# Minibinder against a GDSL-like lipase/acylhydrolase from Eubacteriales

## Starting design and how it sat

The target was a GDSL-like lipase/acylhydrolase from Eubacteriales, possibly one domain of the full protein. The binder was a 75-residue minibinder. Every structure and outcome here was computed, none was measured at the bench, and whether any of these designs really binds is unknown.

Target sequence: MQKNEDNMIVCYGDSNTYGYDPCVPGGGRYSEEERWTALVEAKTGSSVKNYGLCGRKIPRYEAQFQCVREQMEVWIQESERVSLWIMLGTNDFLENERNMAEEVAFRMETFLNSIKEKAEESRISIFLISPVPVKQGAWVESEKLCWETHRLSDFYRAISKKLGIDFADAGEWNIPLAYDGVHFTEEGHRIFSENVVKAIENLSMGKSA

Starting binder sequence: MQRVYELTATVKDGGETITVEDYFYFLVDDDDDEQQIKFLALEAIFDILDDEGIEGLEYDDLSDFTISLYEREYA

Predicted complex (target, then binder):
């Protein structure tokens, strides 16, 4: 147990945060203990809230930005310190395979700018995670799609530096994907949890010097 | 535990009303709360509207949305 009992991590992501299990007919969900979010909670002792939503794209309409800003008010009433972990972008490519990394990154930067002031006012820290690139599989036929999802991390890294927020590239963690080329395996969730904890520890050490 | 929600949303756009009715499926943990579920349902509505081809709509105010969630048990 950590001495700081008011730490809360909010994981704002898509099906890979939700814990979608593609091997269940009709689609399922890995048990709670198998999801990387629960594994992070177990490893860190911080409260982790899983706000994954299957199919979620990067917010891009003003009402969506307002929706998130209002939810941020709810989170700061639940905990004095909130770390907001954002991992999105995969569904923006899957909805339209002609979307390029530049376009998806522009959506992310616009979204982050729309919530940045609220985060600063509320002492919510933002941690941007570049999603694992897709691979060829039952949902992914295009090598160009694989390449564009791979390119995204360089843009997210530049955005994070520009905005002064923490960043990690999940594409570096060798996450196993299921037959569909998109979703984490159970082992992928475990590996993700190990690497993201290392990433936040490294970020914390770099700041405490 | 598995909970299924029936989702009805009404959106106003420039004097027109658009109604979305659909089943919203996800499996919830015992500690997920209703406020979280309502937030996730609202975000799912944006994806449904986008999938229906309602592109270019400007959603400037959350009061433009009226949302009803009804939890159903599996038959």

The starting binder met the target mainly through helix 1. Binder F39 lay against target Y12, Y51, C67 and Q71, while binder L40 covered target Y51 and L53. Binder E43 hydrogen-bonded to target Y12 and formed a salt bridge with target R56. One turn further along, binder F46 sat on target A63 and Q64, and binder D50 paired with target K57 and R60.

Two other regions flanked the helix. In strand 2, binder F24, F26 and L27 reached target L53, Y18 and R29, and the acidic loop that followed held D29 and D31 near target E32, a like charge. In the later loop, binder Y59 rested on target Y61 and A63, and L62 on target Q66, C67 and E70.

Each round below was compared with the running best, which at first was this starting design.

## Helix 1 acids and the loop after them

Round 1 combined D29A + E43R + D50G + G56H. Predicted binding was far weaker, and the running best stayed as it was. The model could not place this variant with any confidence, so its new contacts cannot be read. In the old pose, E43 and D50 both paired with basic target residues, and D29 sat by target R35 as well as E32. A likely contributor is E43R, which would set a positive charge near target R56, but the four replacements were not separated.

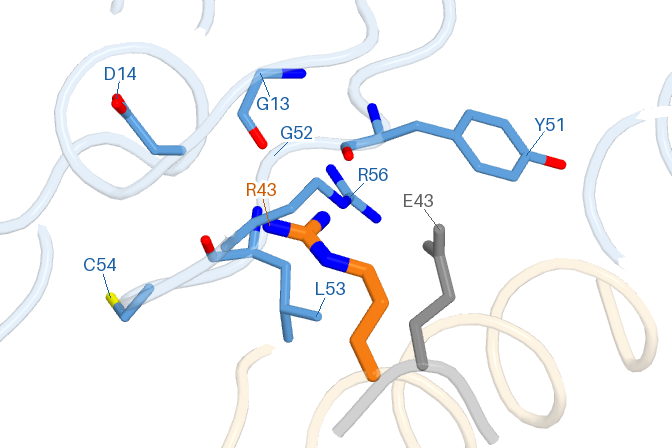
Close-up of E43R laid onto the earlier design's pose, with the old side chain gray, the new one orange and target residues such as Y51, L53 and R56 blue. Here and below, any dashes link polar atoms that lie close in one sampled model; some don't hold up in repeat predictions, and the text doesn't count them.

Round 2 tested E55R + L57V, both in the loop after helix 1. The pair was a better predicted binder and became the running best. E55 had made no steady contact; R55 lay against target Y61, though close to the like charge of target R60. V57 only grazed target Y61 and A63. The pose also shifted: F39 gained target V68, the backbone of F46 hydrogen-bonded to target Y61, and D47 hydrogen-bonded to target Q64, while L40 lost target Y51. The gain cannot be assigned to either replacement.

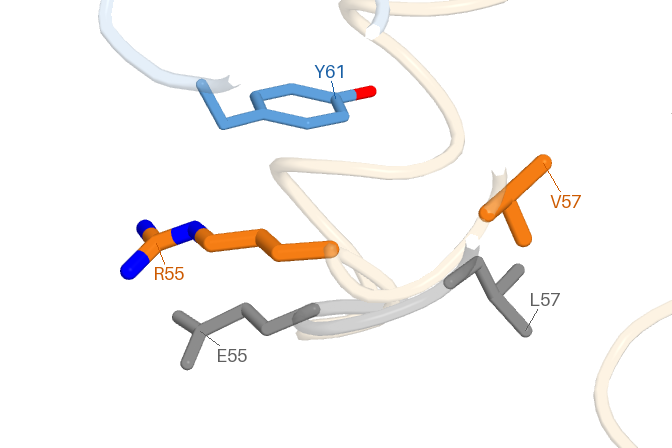
Close-up of E55R and L57V, with the old binder laid onto the new pose and target residue Y61 drawn.

## The buried face of helix 1

Round 3 tried F46Y + I54Y. Predicted binding was essentially unchanged, and the running best was kept. Y46 held the backbone hydrogen bond to target Y61 and the contact with target Y61 and A63, and also reached target Q64 and C67. Y54 lost a slight touch on target Y61. Tyrosine keeps the aromatic ring of phenylalanine, which probably explains why position 46 accepted it.

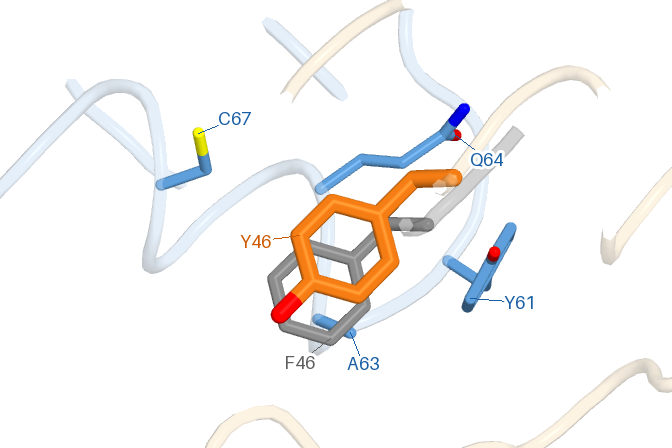
Close-up of F46Y beside target residues Y61, A63, Q64 and C67.

Round 4 paired F39M + D47Q. The calculation favored neither design over the other, so the running best stayed. F39 had covered target Y12, Y51, C67, V68 and Q71; M39 leaned instead on target E70, Q71 and V74. Q47 exchanged the hydrogen bond to target Q64 for one to the backbone of target K57. Methionine is also uncharged and largely nonpolar, which may be why the exchange cost so little.

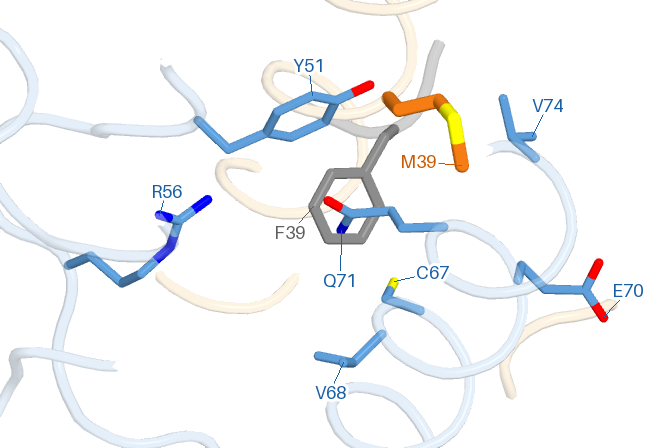
Close-up of F39M, with target residues including Y51, C67, V68, Q71 and V74.

Round 5 brought together L27V + F39Y + D47E + R55G. Again the predicted effect was close to nil, and the running best was not replaced. Y39 kept target Y51, C67 and Q71 but gave up Y12 and V68. V27 made backbone hydrogen bonds to target Y18 and R29, and E47 formed a salt bridge with target K57. G55 lost the arginine's cover over target Y61. That loss cost nothing visible in this combination, so the contact made by R55 may not be essential.

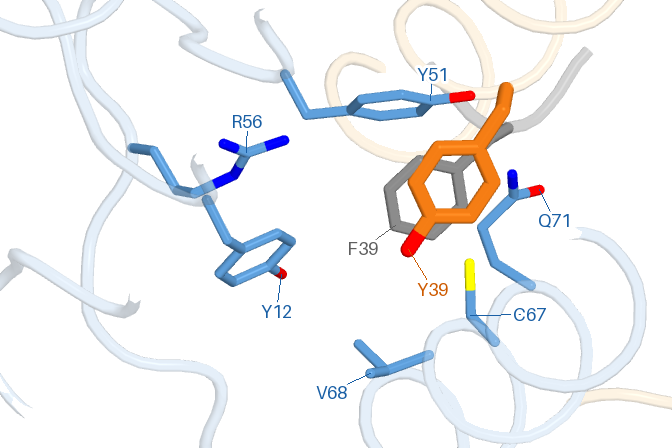
Close-up of F39Y, with target residues including Y12, Y51, C67, V68 and Q71.

Round 6 changed F39E + E43F + V57L + E58R. The calculation strongly disfavored the set, and the running best stood. E39 took over the hydrogen bond to target Y12 and the salt bridge with target R56 that E43 had made, while F43 moved onto target P59 and Q64. The pose shifted, and L57 and R58 held no steady contact. The polar contacts were therefore largely replaced, but the broad cover from F39 was gone. A charged side chain probably suits that mostly nonpolar patch poorly, though the other replacements may share the blame.

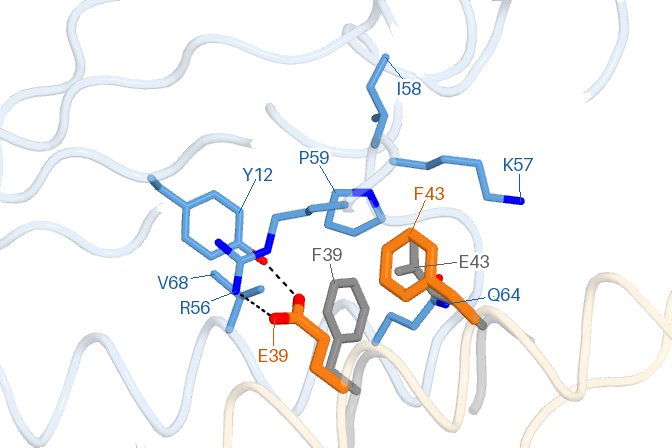
Close-up of F39E and E43F, with the old binder laid onto the new pose and target residues including Y12, R56, P59 and Q64.

Round 7 tested L40W + D47N. Predicted binding held level, and the running best was retained. W40 still lay on target L53, as L40 had, and N47 kept the hydrogen bond to target Q64. With both contacts preserved, an even result is unsurprising.

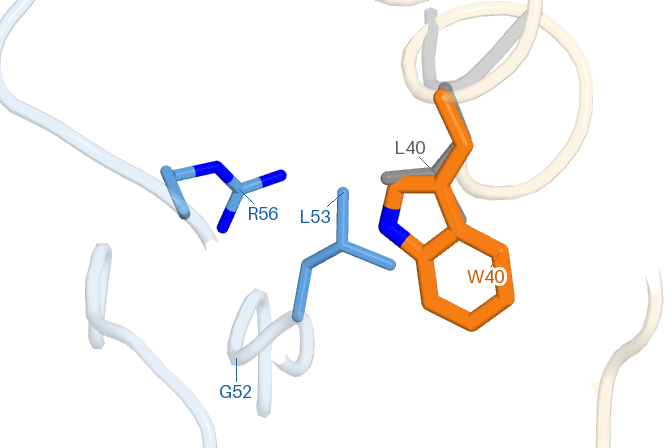
Close-up of L40W beside target residues G52, L53 and R56.

Round 8 joined F39Y + L40F + L49F + D51G. This was a much poorer predicted binder, so the running best remained. Y39 kept most of its neighbors and added a hydrogen bond to target Y12; F40 covered target L53 and also Y51. F49 still only brushed target Y61, and G51 lost a slight touch on target K57. These contacts do not explain the large drop. F39Y had been tolerated in round 5, so it is unlikely to be the whole cause.

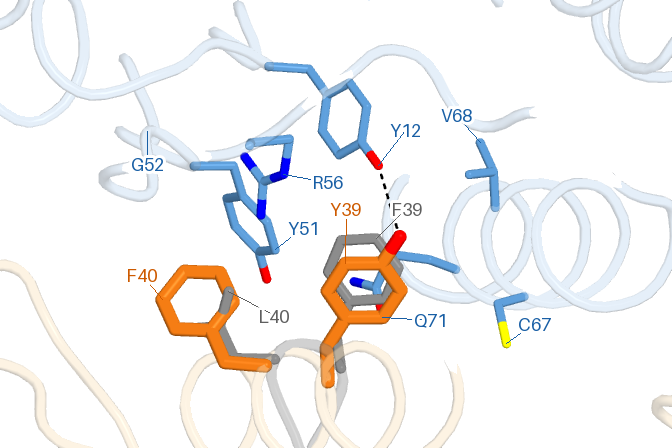
Close-up of F39Y and L40F, with target residues including Y12, Y51, G52, C67 and Q71.

## The E43 position, facing Y12 and R56

Round 9 made E43D + E58K. Predicted binding was far weaker, and the running best was unchanged. D43 kept the salt bridge with target R56 but lost the hydrogen bond to target Y12. K58 touched target A63 as lightly as E58 had. Aspartate carries the same charge on a shorter side chain, so reach may matter here, although E58K was not ruled out.

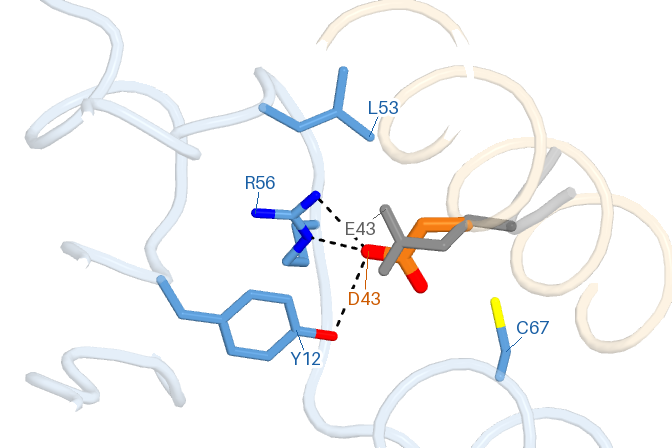
Close-up of E43D beside target residues Y12, L53, R56 and C67.

Round 10 put tyrosine at both positions, E43Y + E58Y. The predicted effect was strongly negative, and the running best carried on. No trustworthy placement came out of the model. Tyrosine has no negative charge to pair with target R56, a plausible part of the loss.

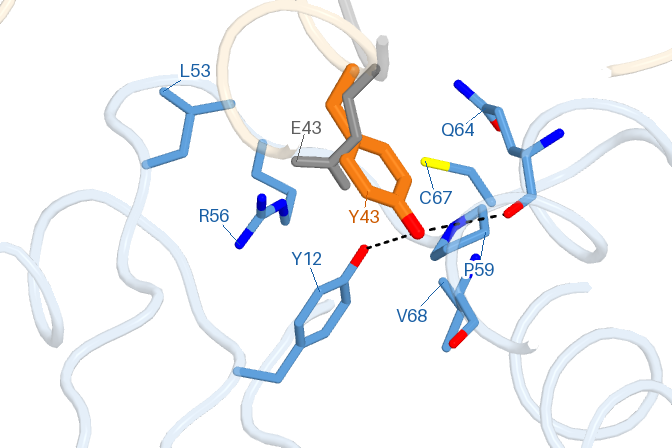
Close-up of E43Y, with target residues including Y12, L53, R56 and Q64.

Round 11 combined Q35N + L40M + E43L + E58L. It too was heavily disfavored by the calculation, leaving the running best in place, and once more the binder could not be placed reliably. Q35 had rested on target V74 and L40 on target L53. Leucine at 43 can neither pair with target R56 nor hydrogen-bond to target Y12 through its side chain, which may have contributed.

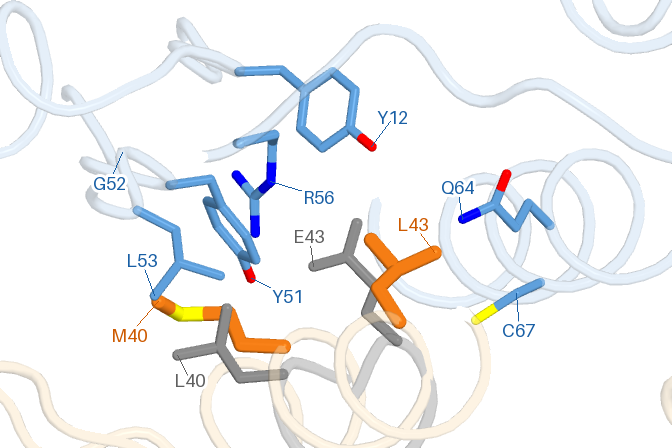
Close-up of E43L and L40M, with target residues including Y12, Y51, L53 and R56.

## Strand 2 and the neighboring loops

Round 12 changed D29Q + F46H + V57S + Y59R. Predicted binding was greatly reduced, and the running best was kept. The binder settled in a different pose. Q29 lay against target Y18, H46 kept only target Y61, and S57 had no steady contact. Y59 had covered target Q66, C67 and E70; R59 merely brushed target Y61. Losing that cover may have hurt, but four replacements and a new pose leave the cause open.

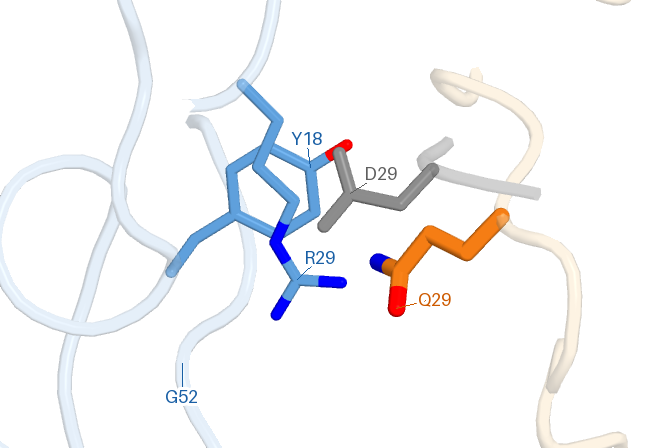
Close-up of D29Q, with the old binder laid onto the new pose and target residues Y18, R29 and G52 drawn.

Round 13 tried L27W + V57A. The variant matched the running best in predicted binding and did not replace it. W27 made backbone hydrogen bonds to target Y18 and R29 and rested on target G28 and R29, where L27 had rested on Y18. A57 touched target Y61 and A63 as lightly as before. Elsewhere, D47 lost its hydrogen bond to target Q64. The edge of strand 2 apparently had room for a much larger side chain.

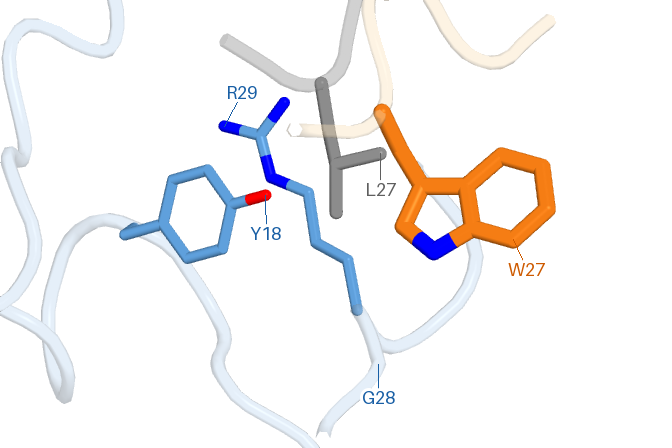
Close-up of L27W beside target residues Y18, G28 and R29.

Round 14 combined Q2R + L27I + L40T + E58L. Predicted binding was plainly improved, and this became the running best. R2 came lightly against target G26 and G27, and I27 touched target Y18 and R29 only slightly. T40 still lay on target L53, and L58 still grazed target A63. These small changes do not explain the gain, and no single replacement can be credited.

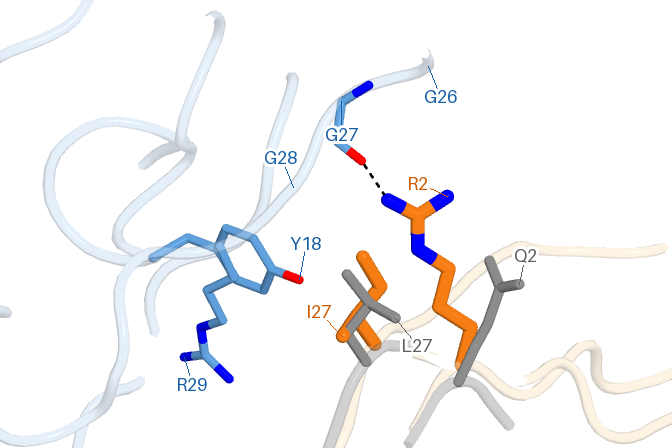
Close-up of L27I and Q2R beside target residues Y18, G26, G27, G28 and R29.

## The Y59 loop against Q66, C67 and E70

Round 15 tested Q36L + L42E + A44I + Y59V. Predicted binding was about the same, so the running best stayed. L36 lost the hydrogen bond to the backbone of target N50 but remained on target Y51. E42 came near the like charge of target E70, and I44 touched nothing. V59 kept only target Q66, adding a backbone hydrogen bond to it. F46 meanwhile gained target Y61 and C67, which may have offset some of the losses.

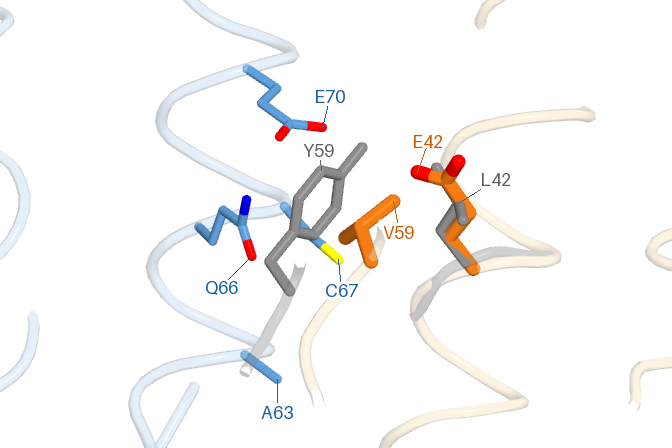
Close-up of Y59V and L42E beside target residues A63, Q66, C67 and E70.

Round 16 paired A9G + Y59L. This was a far poorer predicted binder, and the running best was not displaced. L59 held target Q66 and C67, gained a backbone hydrogen bond to Q66 and lost only E70. Position 9, in strand 1, made no steady contact before or after. The contacts do not account for the fall, especially as Y59V had kept less and held level.

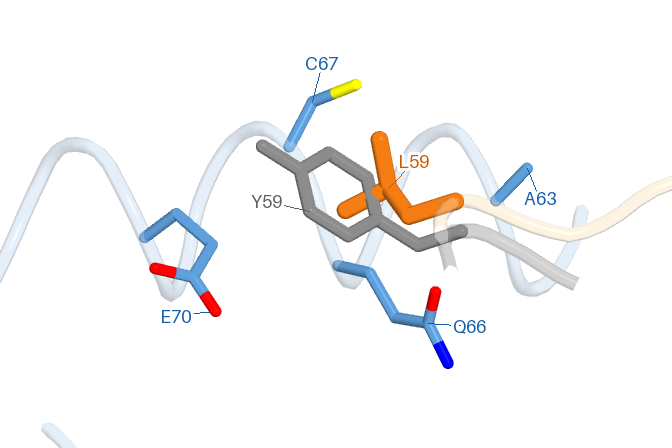
Close-up of Y59L beside target residues A63, Q66, C67 and E70.

## The final design

The overall best was the design from round 14. It differs from the start by Q2R + L27I + L40T + E55R + L57V + E58L, and its predicted binding is far stronger than the start's.

Final binder sequence: MRRVYELTATVKDGGETITVEDYFYFIVDDDDDEQQIKFTALEAIFDILDDEGIRGVLYDDLSDFTISLYEREYA

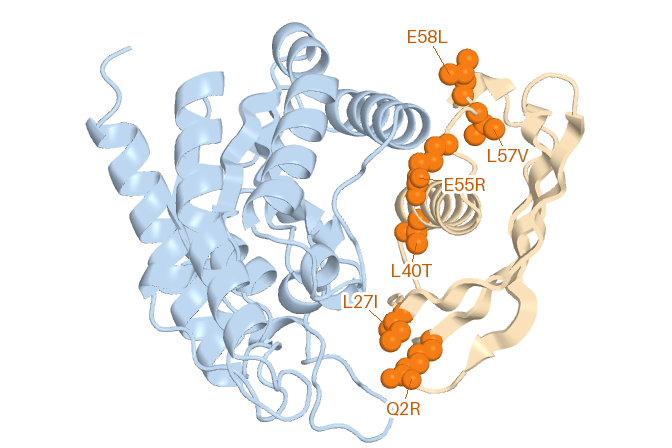
The whole final complex, with the target pale blue, the binder pale orange and the side chains that differ from the start shown as orange spheres.

## What this target wants from a binder

The predictions favor a helix that lays a nonpolar face over target Y12, Y51, L53, C67 and V68, with an acid set to meet R56. At binder position 43 they favor glutamate: arginine, phenylalanine, aspartate, tyrosine and leucine all appeared in much weaker rounds, though never alone.

Position 39 wants an uncharged side chain with broad cover. Phenylalanine was kept, methionine held level, and tyrosine did so in one of its two rounds; glutamate came with a large loss. Position 46 suits an aromatic ring, since tyrosine matched phenylalanine, while histidine was tried only in a failing combination.

Other positions looked more forgiving. Position 27 took valine, tryptophan and isoleucine, and position 47 took glutamine, glutamate and asparagine. Position 40 accepted tryptophan and threonine against target L53; phenylalanine and methionine there fell in losing combinations. Arginine at 55 belongs to the best design, yet glycine did no visible harm.

Tyrosine at 59 is the cautious choice over target Q66, C67 and E70, because valine held level but leucine and arginine came in failing rounds. The predictions also give reason for care with D29 and D50, whose replacements appeared only in failing combinations. Above all, they advise against a positive charge facing target R56 or a negative one at position 39.